Scientist: The target is a DUF4222 domain-containing protein from Cedecea: MSIDEIKLCPKGTMPYEQTRRIGQFYRSFVLKCNCGCLRVQKSFFESGEAKSKARAAAVLEWNEKAGGSDEQ

The starting antibody Fv, numbered sequentially along each chain, is: VH: QVQLQQSGAELVKPGASVKLSCKASGYTFTDSVMQWVKQRPGQGLEWIGEIIPADDYTNYNQKFKGKATLTVDTSSSTAYMQLSSLTSEDSAVYYCANVQIHAEYWGQGTTLTVSS VL: DVVMTQTPLSLPVSLGDQASISCRSSQSLLRSDGKNGLHWYLQKPGQSPKLLIYKGSNRASGVPDRFSGSGSGTDFTLKISRVEAEDLGVYFCSQRYTKEGTFGGGTKLEIK

This is the structural model for those sequences.
């Protein structure tokens, strides 16, 4: 399964991405669907080193919770 | 109104473990960061680490790795810090603090005394 | 480790005086956005620390405008334009430029 593959939510809608602030020093990468049935958030320190790692971790958790299939 | 209520004073023996609590109210627990700070009597402040309740992200001062473990229970809006393998150097007041964008809110502190 | 050095250790004042507290870091705290990862706290006797200034010069919510932070890079100053009795206590600088925050040793503001 590719880290860049993002599965549909359990109700079959496409997730979208957003970034939001968490407190003074952190941001979160968020995956969620418009139907509201699934939301995954991964935080990273705002000095910026870890955004891609946070995205990858969020995609993996989303795919696990969405009832994912393993393409590998 | 934001409040952080910390657990009561602890008197423990060397080698034991203790789990301190910090109950939050008056804000969305998952929208902020909880940090922990140590203050020995008459001394300055040491940053221990922090946890983001929304995803259990933790970040520790290297000096406290293996000593402190931070967790949260989002259903009760409570943060915890476990201190292991206690020595007299762990005797201190421990604070939790809620870190927001323009403000921080601090608990009242928990006094830990490690004594034979 | 980023070392934060405060001076003076004790600062006796009369009420109504200006007060100035210095903080120096062992490395630059200047961020790419032009703000500094430097913060100021006050701990009044018998109380928990309280955030006064964040990111070098921004006052936290509810902090009076007699408090101001200045400086950049490695040298920072907290000024109190007219000291009031409620301002007495120990002042700490801290850095969060790195993921592992550190605090200065503190400066006690006290009555002469």
């Amino acid at each position: 399964m590719s880290i860049d593959e993002i599965k549909l939510c359990p109700k079959g809608t496409m997730p979208y991405e957003q970034t939001r602030r968490i407190g003074q020093f952190y941001r979160s990468f968020v995956l969620k669907c418009n139907c509201g049935c699934l939301r995954v958030q991964k935080s990273f320190f705002e000095s910026g080193e870890a955004k891609s790692k946070a995205r990858a971790a969020a995609v993996l958790e989303w795919n696990e919770k969405a009832g994912g299939s393993d393409e590998q | 109104q934001v409040q952080l209520q910390q657990s009561g004073a602890e008197l423990v023996k060397p080698g034991a473990s203790v789990k301190l609590s910090c109950k939050a109210s008056g804000y969305t627990f998952t929208d902020s960061v909880m940090q922990w700070v140590k203050q020995r009597p008459g001394q300055g402040l040491e940053w221990i680490g922090e946890i983001i309740p929304a995803d259990d992200y933790t970040n520790y001062n290297q000096k406290f790795k293996g000593k402190a473990t931070l967790t949260v229970d989002t259903s009760s809006s409570t943060a915890y810090m476990q201190l292991s393998s206690l020595t007299s150097e762990d005797s201190a007041v421990y604070y939790c603090a809620n870190v927001q964008i323009h403000a921080e809110y601090w608990g009242q502190g928990t006094t830990l005394t490690v004594s034979s | 480790d980023v070392v934060m050095t405060q001076t003076p250790l004790s600062l006796p004042v009369s009420l109504g005086d200006q007060a100035s507290i210095s903080c120096r870091s062992s490395q630059s705290l200047l961020r790419s956005d032009g703000k500094n990862g430097l913060h100021w706290y006050l701990q009044k006797p018998g109380q928990s620390p309280k955030l006064l200034i964040y990111k070098g010069s921004n006052r936290a919510s509810g902090v009076p405008d007699r408090f101001s932070g200045s400086g950049s890079g490695t040298d920072f100053t907290l000024k109190i334009s007219r000291v009031e009795a409620e301002d007495l206590g120990v002042y700490f600088c801290s850095q969060r430029y790195t993921k592992e925050g550190t605090f200065g040793g503190g400066t006690k503001l006290e009555i002469k």

Colleague: All structures and binding effects here are computed estimates that only experiments could confirm.

Scientist: Is the predicted effect of heavy V33I/I52M with light K35E positive, negative or null?

Colleague: Positive, so this mutant becomes the running best. The start has no reliable placement on the target. Now heavy I33 in CDR-H1 rests against target I22 and Y26, heavy M52 in CDR-H2 meets I22 and S43, and light E35 in CDR-L1 grazes F25. Greasy side chains plausibly suit I22 and Y26, but no single swap can take the credit.

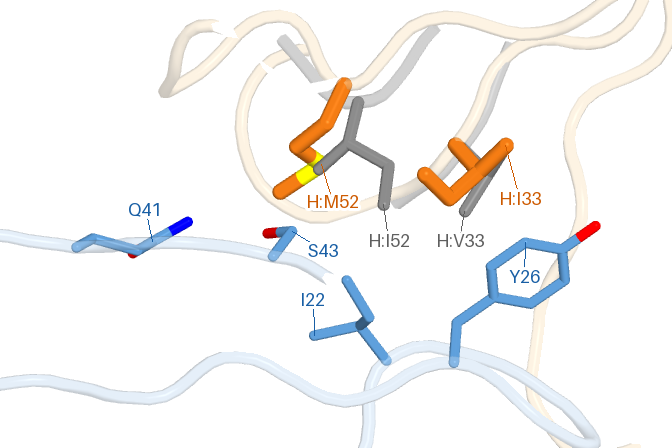
Heavy I52M/V33I by target I22, Y26, Q41 and S43, with old side chains gray, new ones orange and target residues blue. Throughout, dashed lines are the polar contacts of just the one model drawn; only those that persist from model to model count as bonds in the text.

Scientist: Is the target expected to be bound less tightly after heavy I33V with light G37A/T98V?

Colleague: Yes, far less tightly, with no dependable pose. Valine shortens the side chain lying on target I22 and Y26, which may loosen the fit. Light G37 in CDR-L1 and T98 in CDR-L3 only skim target F25 and F45, but may share the blame.

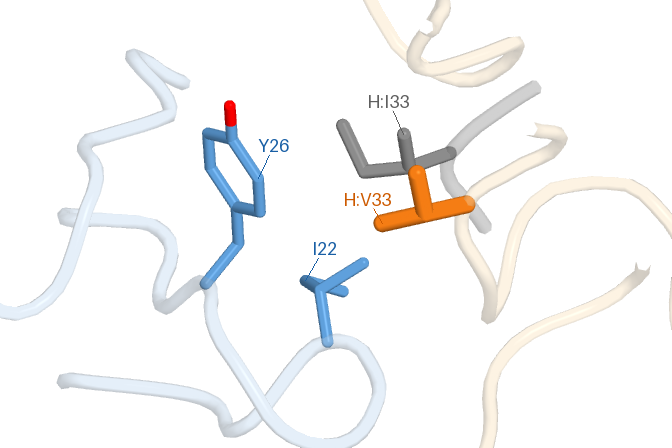
Heavy I33V beside target I22 and Y26.

Scientist: Could heavy D31E/I33L with light R31N give a tighter hold?

Colleague: No, a much looser one is predicted, and the placement becomes uncertain. Asparagine probably lacks the reach of light R31, which lies against target F25 and hydrogen-bonds to the E46 backbone. Leucine also reshapes heavy 33, while heavy D31 only brushes target R20 and I22.

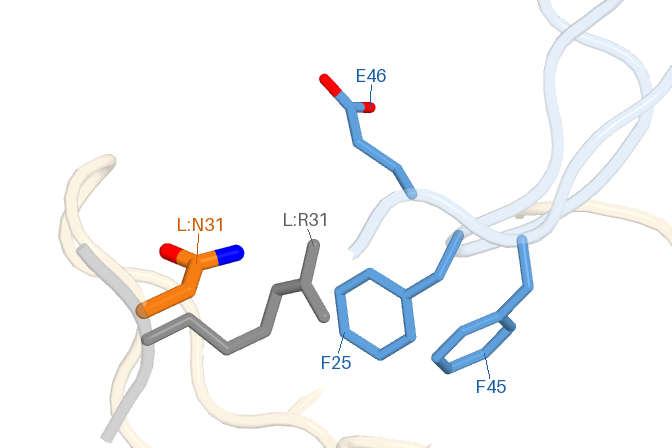
Light R31N laid onto the earlier pose, near target F25, F45 and E46.

Scientist: Is heavy T58I a predicted upgrade over the running best?

Colleague: Yes, and it carries forward. Neither threonine nor isoleucine at this CDR-H2 position touches the target consistently, so contacts don't explain the gain.

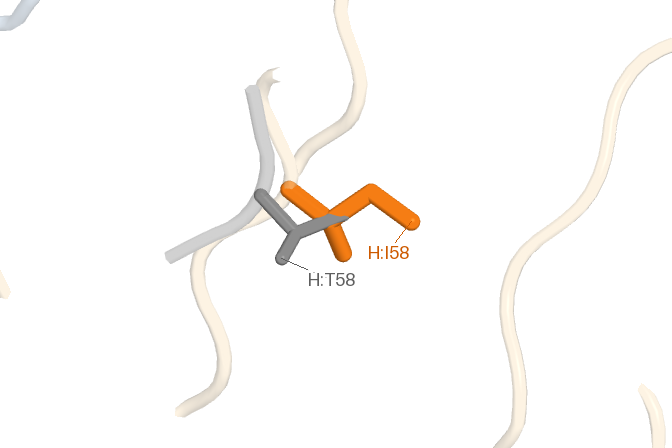
Heavy T58I, with no target residue close enough to draw.

Scientist: Does heavy V99I/I101H gain or lose affinity?

Colleague: It gains predicted affinity and becomes the running best. In CDR-H3, heavy 99 keeps target Y26 and adds Q24, while heavy 101 keeps R21 and G23 and adds I22. Heavy E104 gains a hydrogen bond to Q24 as light Y54 loses touch with it. Together, the larger side chains seem to cover this stretch more fully.

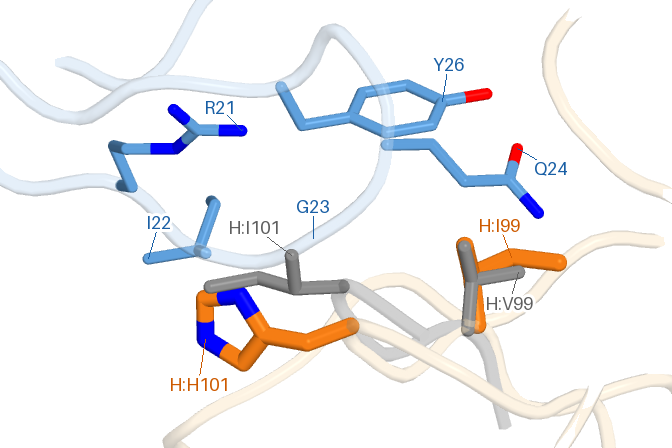
Heavy I101H/V99I along target R21 through Q24 and Y26.

Scientist: With heavy D55H and light H39L, would the binder hold on more firmly?

Colleague: No, far less firmly in the prediction, with no trustworthy pose. Heavy D55 in CDR-H2 nestles against the target's Q41–S43 strand, hydrogen-bonding to Q41 and to both side chain and backbone of S43. A bulky ring probably cannot copy that. Light H39 in CDR-L1 also gives up a polar side chain near target Q24 and F25.

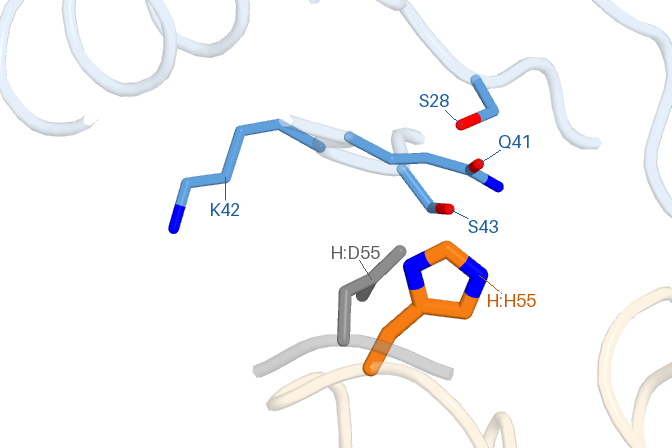
Heavy D55H near target Q41, K42 and S43.

Scientist: What sign does the computed effect of heavy M52I/D55T take?

Colleague: Strongly negative, and no clear pose emerges. Threonine lacks the carboxylate that bonds to target Q41 and S43, and branched isoleucine may fit I22 and S43 less well than flexible methionine. Either could be responsible.

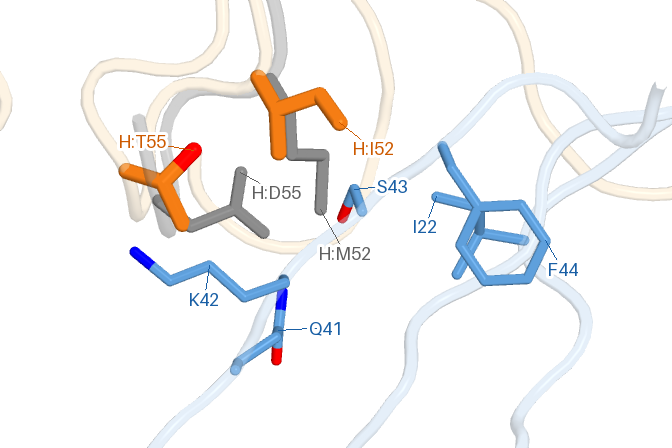
Heavy D55T/M52I laid onto the earlier pose, by target I22 and Q41 through F44.

Scientist: Does predicted binding weaken after heavy D56N with light R31S/Y97L?

Colleague: Yes, greatly, leaving the placement unresolved. Neutral asparagine cannot keep the salt bridge from heavy D56 in CDR-H2 to target K42, and serine is probably too short to replace light R31 at F25 and E46. Light Y97 in CDR-L3 only grazes target F45.

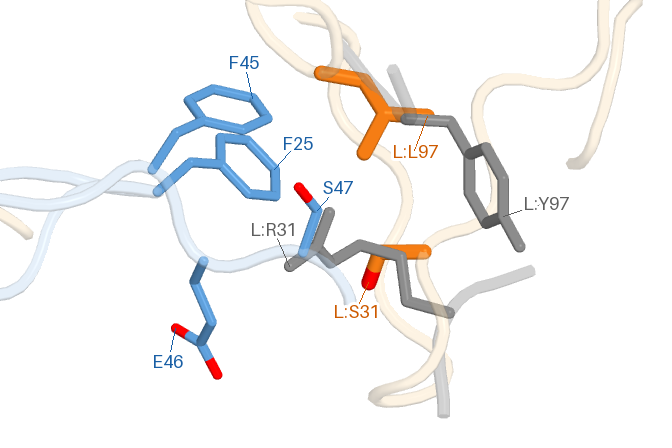
Light R31S/Y97L near target F25, F45 and E46.

Scientist: Could light D33R tighten the grip?

Colleague: No, the modelled grip is far looser. This CDR-L1 aspartate just brushes target F25, whereas arginine puts a positive charge near target R27. Repulsion may contribute, and a new hydrogen bond from heavy H101 to the target's R21 backbone doesn't compensate.

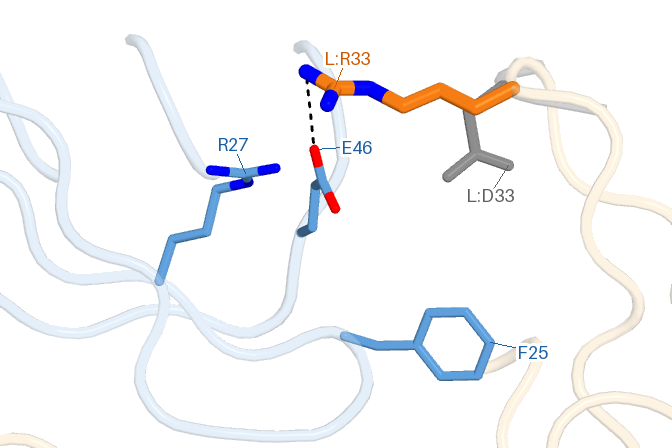
Light D33R near target F25, R27 and E46.

Scientist: Is heavy M52V/H101I with light Y97V an upgrade?

Colleague: No, it's a large predicted downgrade. Heavy 52 and 101 both lose target I22, heavy I99 leaves Q24 and Y26, and heavy E104 loses its bond to Q24. Light 97 still skims F45. New links, including a salt bridge from heavy D31 to target R20 and bonds to Q24 from light K55 and the heavy I101 backbone, apparently cannot replace that packing.

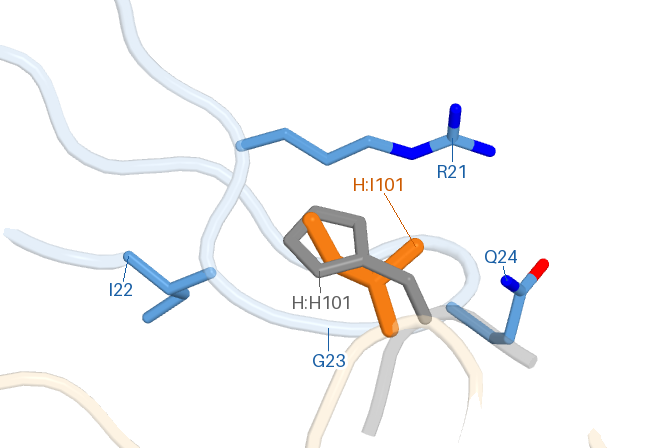
Heavy H101I along target R21 through Q24.

Scientist: Does light D33T gain or lose affinity?

Colleague: It loses a great deal of predicted affinity, along with any convincing pose. Threonine adds no positive charge, so repulsion cannot explain both swaps here. Aspartate itself seems to matter, perhaps by complementing target R27 or shaping its own loop; its faint contact with F25 explains little.

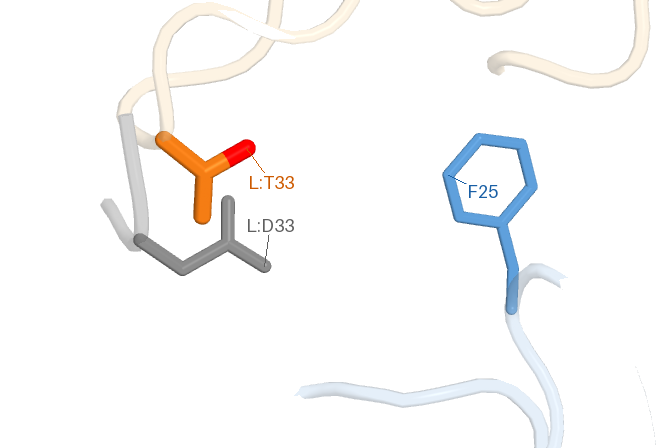
Light D33T beside target F25.

Scientist: Would heavy Q100D with light H39Q hold the target more firmly?

Colleague: No, much less firmly, as modelled. Heavy 100 in CDR-H3 loses its faint touch on target G23, and light 39 its touch on Q24. Heavy I99 and E104 also leave Q24, and heavy Q35 loses its hydrogen bond to Y26, though light R96 gains F25. These marginal positions may support their neighbours.

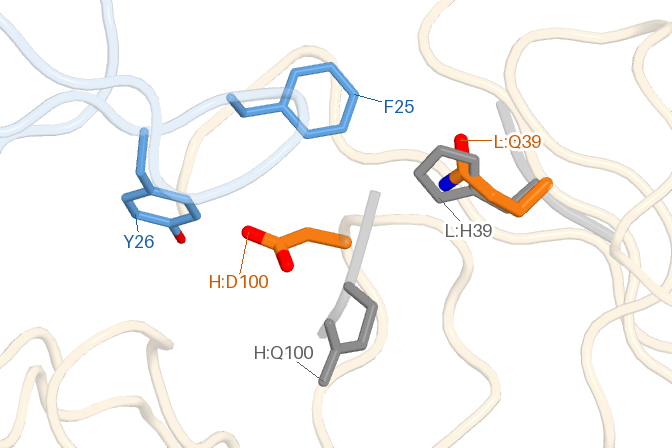
Heavy Q100D and light H39Q near target F25 and Y26, with the old binder laid onto the new pose.

Scientist: Is heavy E50L with light R96D positive, negative or null for predicted affinity?

Colleague: Very negative. Heavy E50 in CDR-H2 and light R96 in CDR-L3 both hydrogen-bond to target Y26. Leucine keeps only the packing, and aspartate loses the bond and trades F45 for F25. The heavy Q35 bond to Y26 and the heavy D56 salt bridge also vanish. Heavy Y57 and N59 pick up Y26, but its original polar partners appear to suit it better.

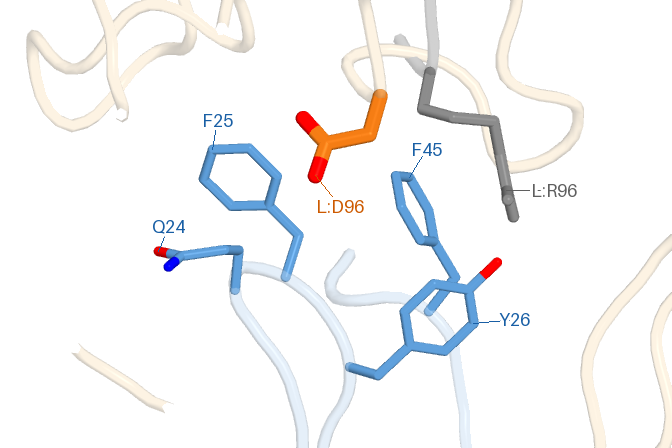
Light R96D among target Q24, F25, Y26 and F45.

Scientist: Will the target be bound less tightly after heavy M52T/H101W?

Colleague: Yes, far less tightly by prediction, with no settled pose. Threonine offers less reach and nonpolar surface toward target I22, and tryptophan may be too large where histidine lies along R21 to G23.

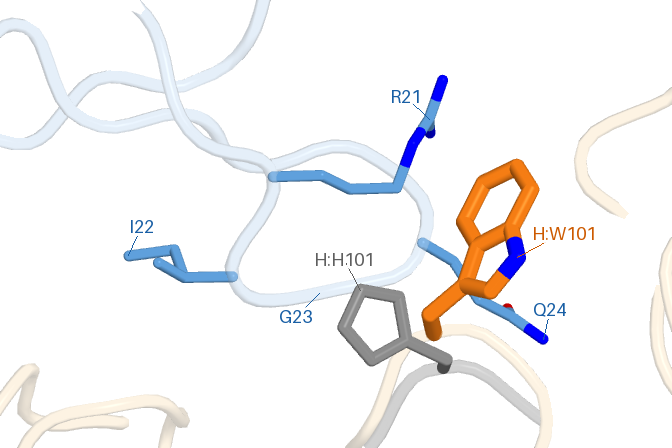
Heavy H101W along target R21 through Q24.

Scientist: Could heavy D55E with light R31K/R96A strengthen the hold?

Colleague: No, the computed hold is much weaker and the placement unreliable. Glutamate and lysine keep their charges but alter the geometry offered to target Q41, S43 and E46. Alanine removes the side chain engaging Y26 and F45, so the conservative swaps can't be judged separately.

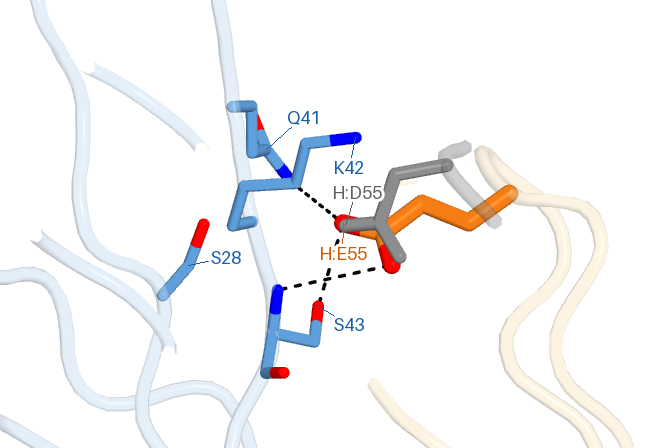
Heavy D55E near target Q41, K42 and S43.

Scientist: Is light G37N an upgrade for binding?

Colleague: No, a steep predicted downgrade, without a credible pose. Glycine only skims target F25, yet the mutant containing alanine here also fares badly. CDR-L1 may need glycine's small size or backbone freedom.

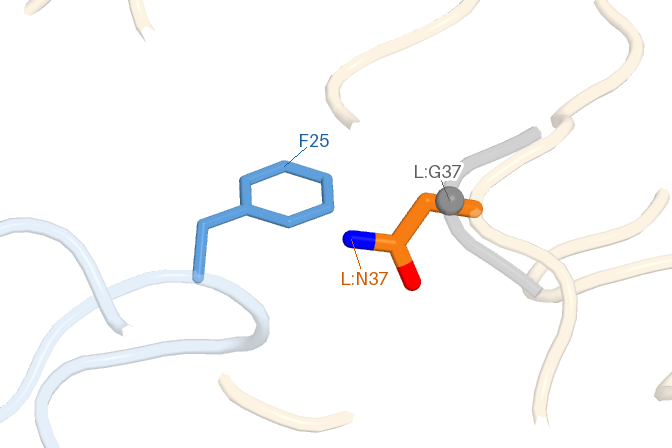
Light G37N beside target F25.

Scientist: Does light Y54L/T98S gain or lose affinity?

Colleague: It gains predicted affinity and is the new running best. Framework position 54 goes from no lasting contact to brushing target Q24, and serine skims F45 as threonine does. Light R31 gains F45, while light E35 leaves F25. Smaller side chains may let neighbours settle, but these modest shifts don't clearly explain the gain.

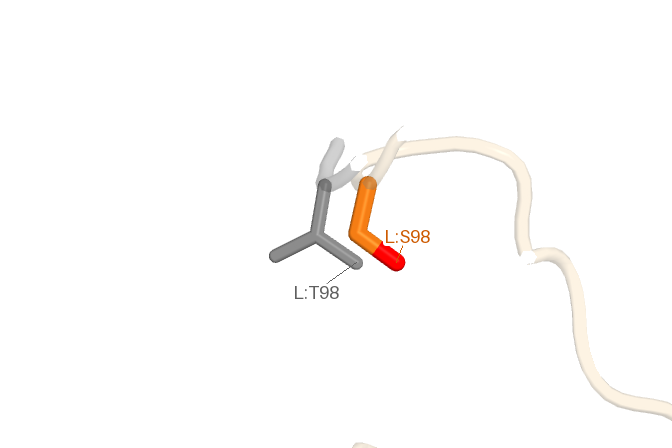
Light T98S, with no target residue near enough to show.

Scientist: With heavy I99Y and light R96I, would the hold be firmer?

Colleague: No, it is predicted to be far weaker. Tyrosine hydrogen-bonds to target Q24 and meets G23 but abandons Y26. Isoleucine keeps F25 and adds Q24, but loses F45 and the bond to Y26. Heavy D55 and H101 shed some packing too. Heavy I33 gains packing and a backbone bond with target I22, yet holding Y26 seems to matter more.

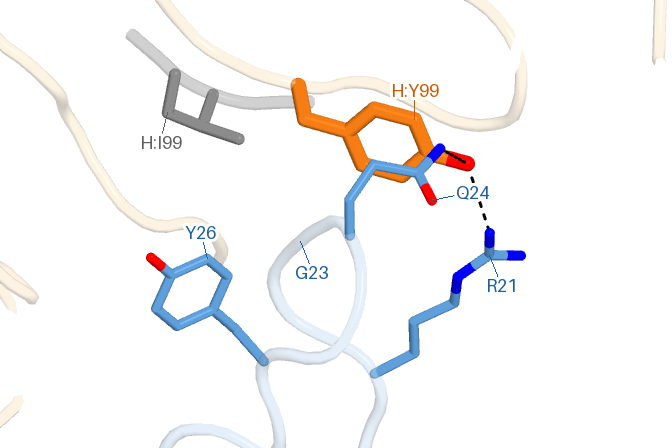
Heavy I99Y near target R21, G23, Q24 and Y26.

Scientist: Which design is best overall?

Colleague: The one carrying heavy V33I/I52M/T58I/V99I/I101H and light K35E/Y54L/T98S. It is predicted to bind far better than the start, with moderate confidence in the interface: VH: QVQLQQSGAELVKPGASVKLSCKASGYTFTDSIMQWVKQRPGQGLEWIGEIMPADDYINYNQKFKGKATLTVDTSSSTAYMQLSSLTSEDSAVYYCANIQHHAEYWGQGTTLTVSS VL: DVVMTQTPLSLPVSLGDQASISCRSSQSLLRSDGENGLHWYLQKPGQSPKLLILKGSNRASGVPDRFSGSGSGTDFTLKISRVEAEDLGVYFCSQRYSKEGTFGGGTKLEIK

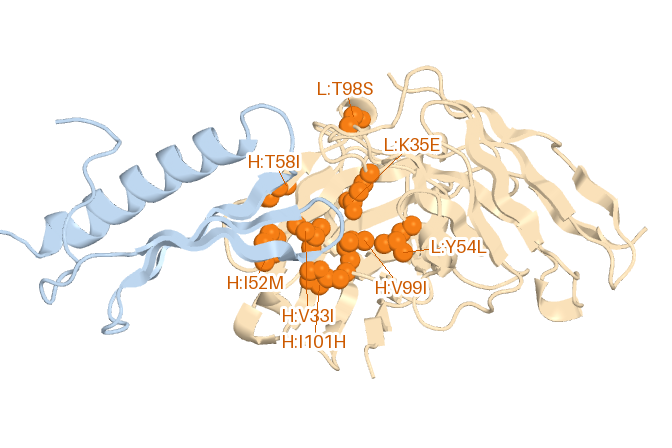
The whole final complex, with the target pale blue, the binder pale orange and side chains differing from the start as orange spheres.

Scientist: What does this target want from a binder?

Colleague: The predictions favor surrounding target Y26 with packing from heavy I33, Y57 and I99 and hydrogen bonds from heavy Q35, heavy E50 and light R96. They favor flexible heavy M52 and medium-sized H101 against I22, short acids at heavy 55 and 56 for the Q41–S43 strand, and long arginines at light 31 and 96 against F25 and F45. Target Q24 takes polar partners, heavy E104 and light H39.

They disfavor shortening those arginines, removing those acids or stripping Y26 of its partners, though this evidence comes from combined swaps. The clearest single-swap warnings are against replacing light D33 or G37, however little they touch the target.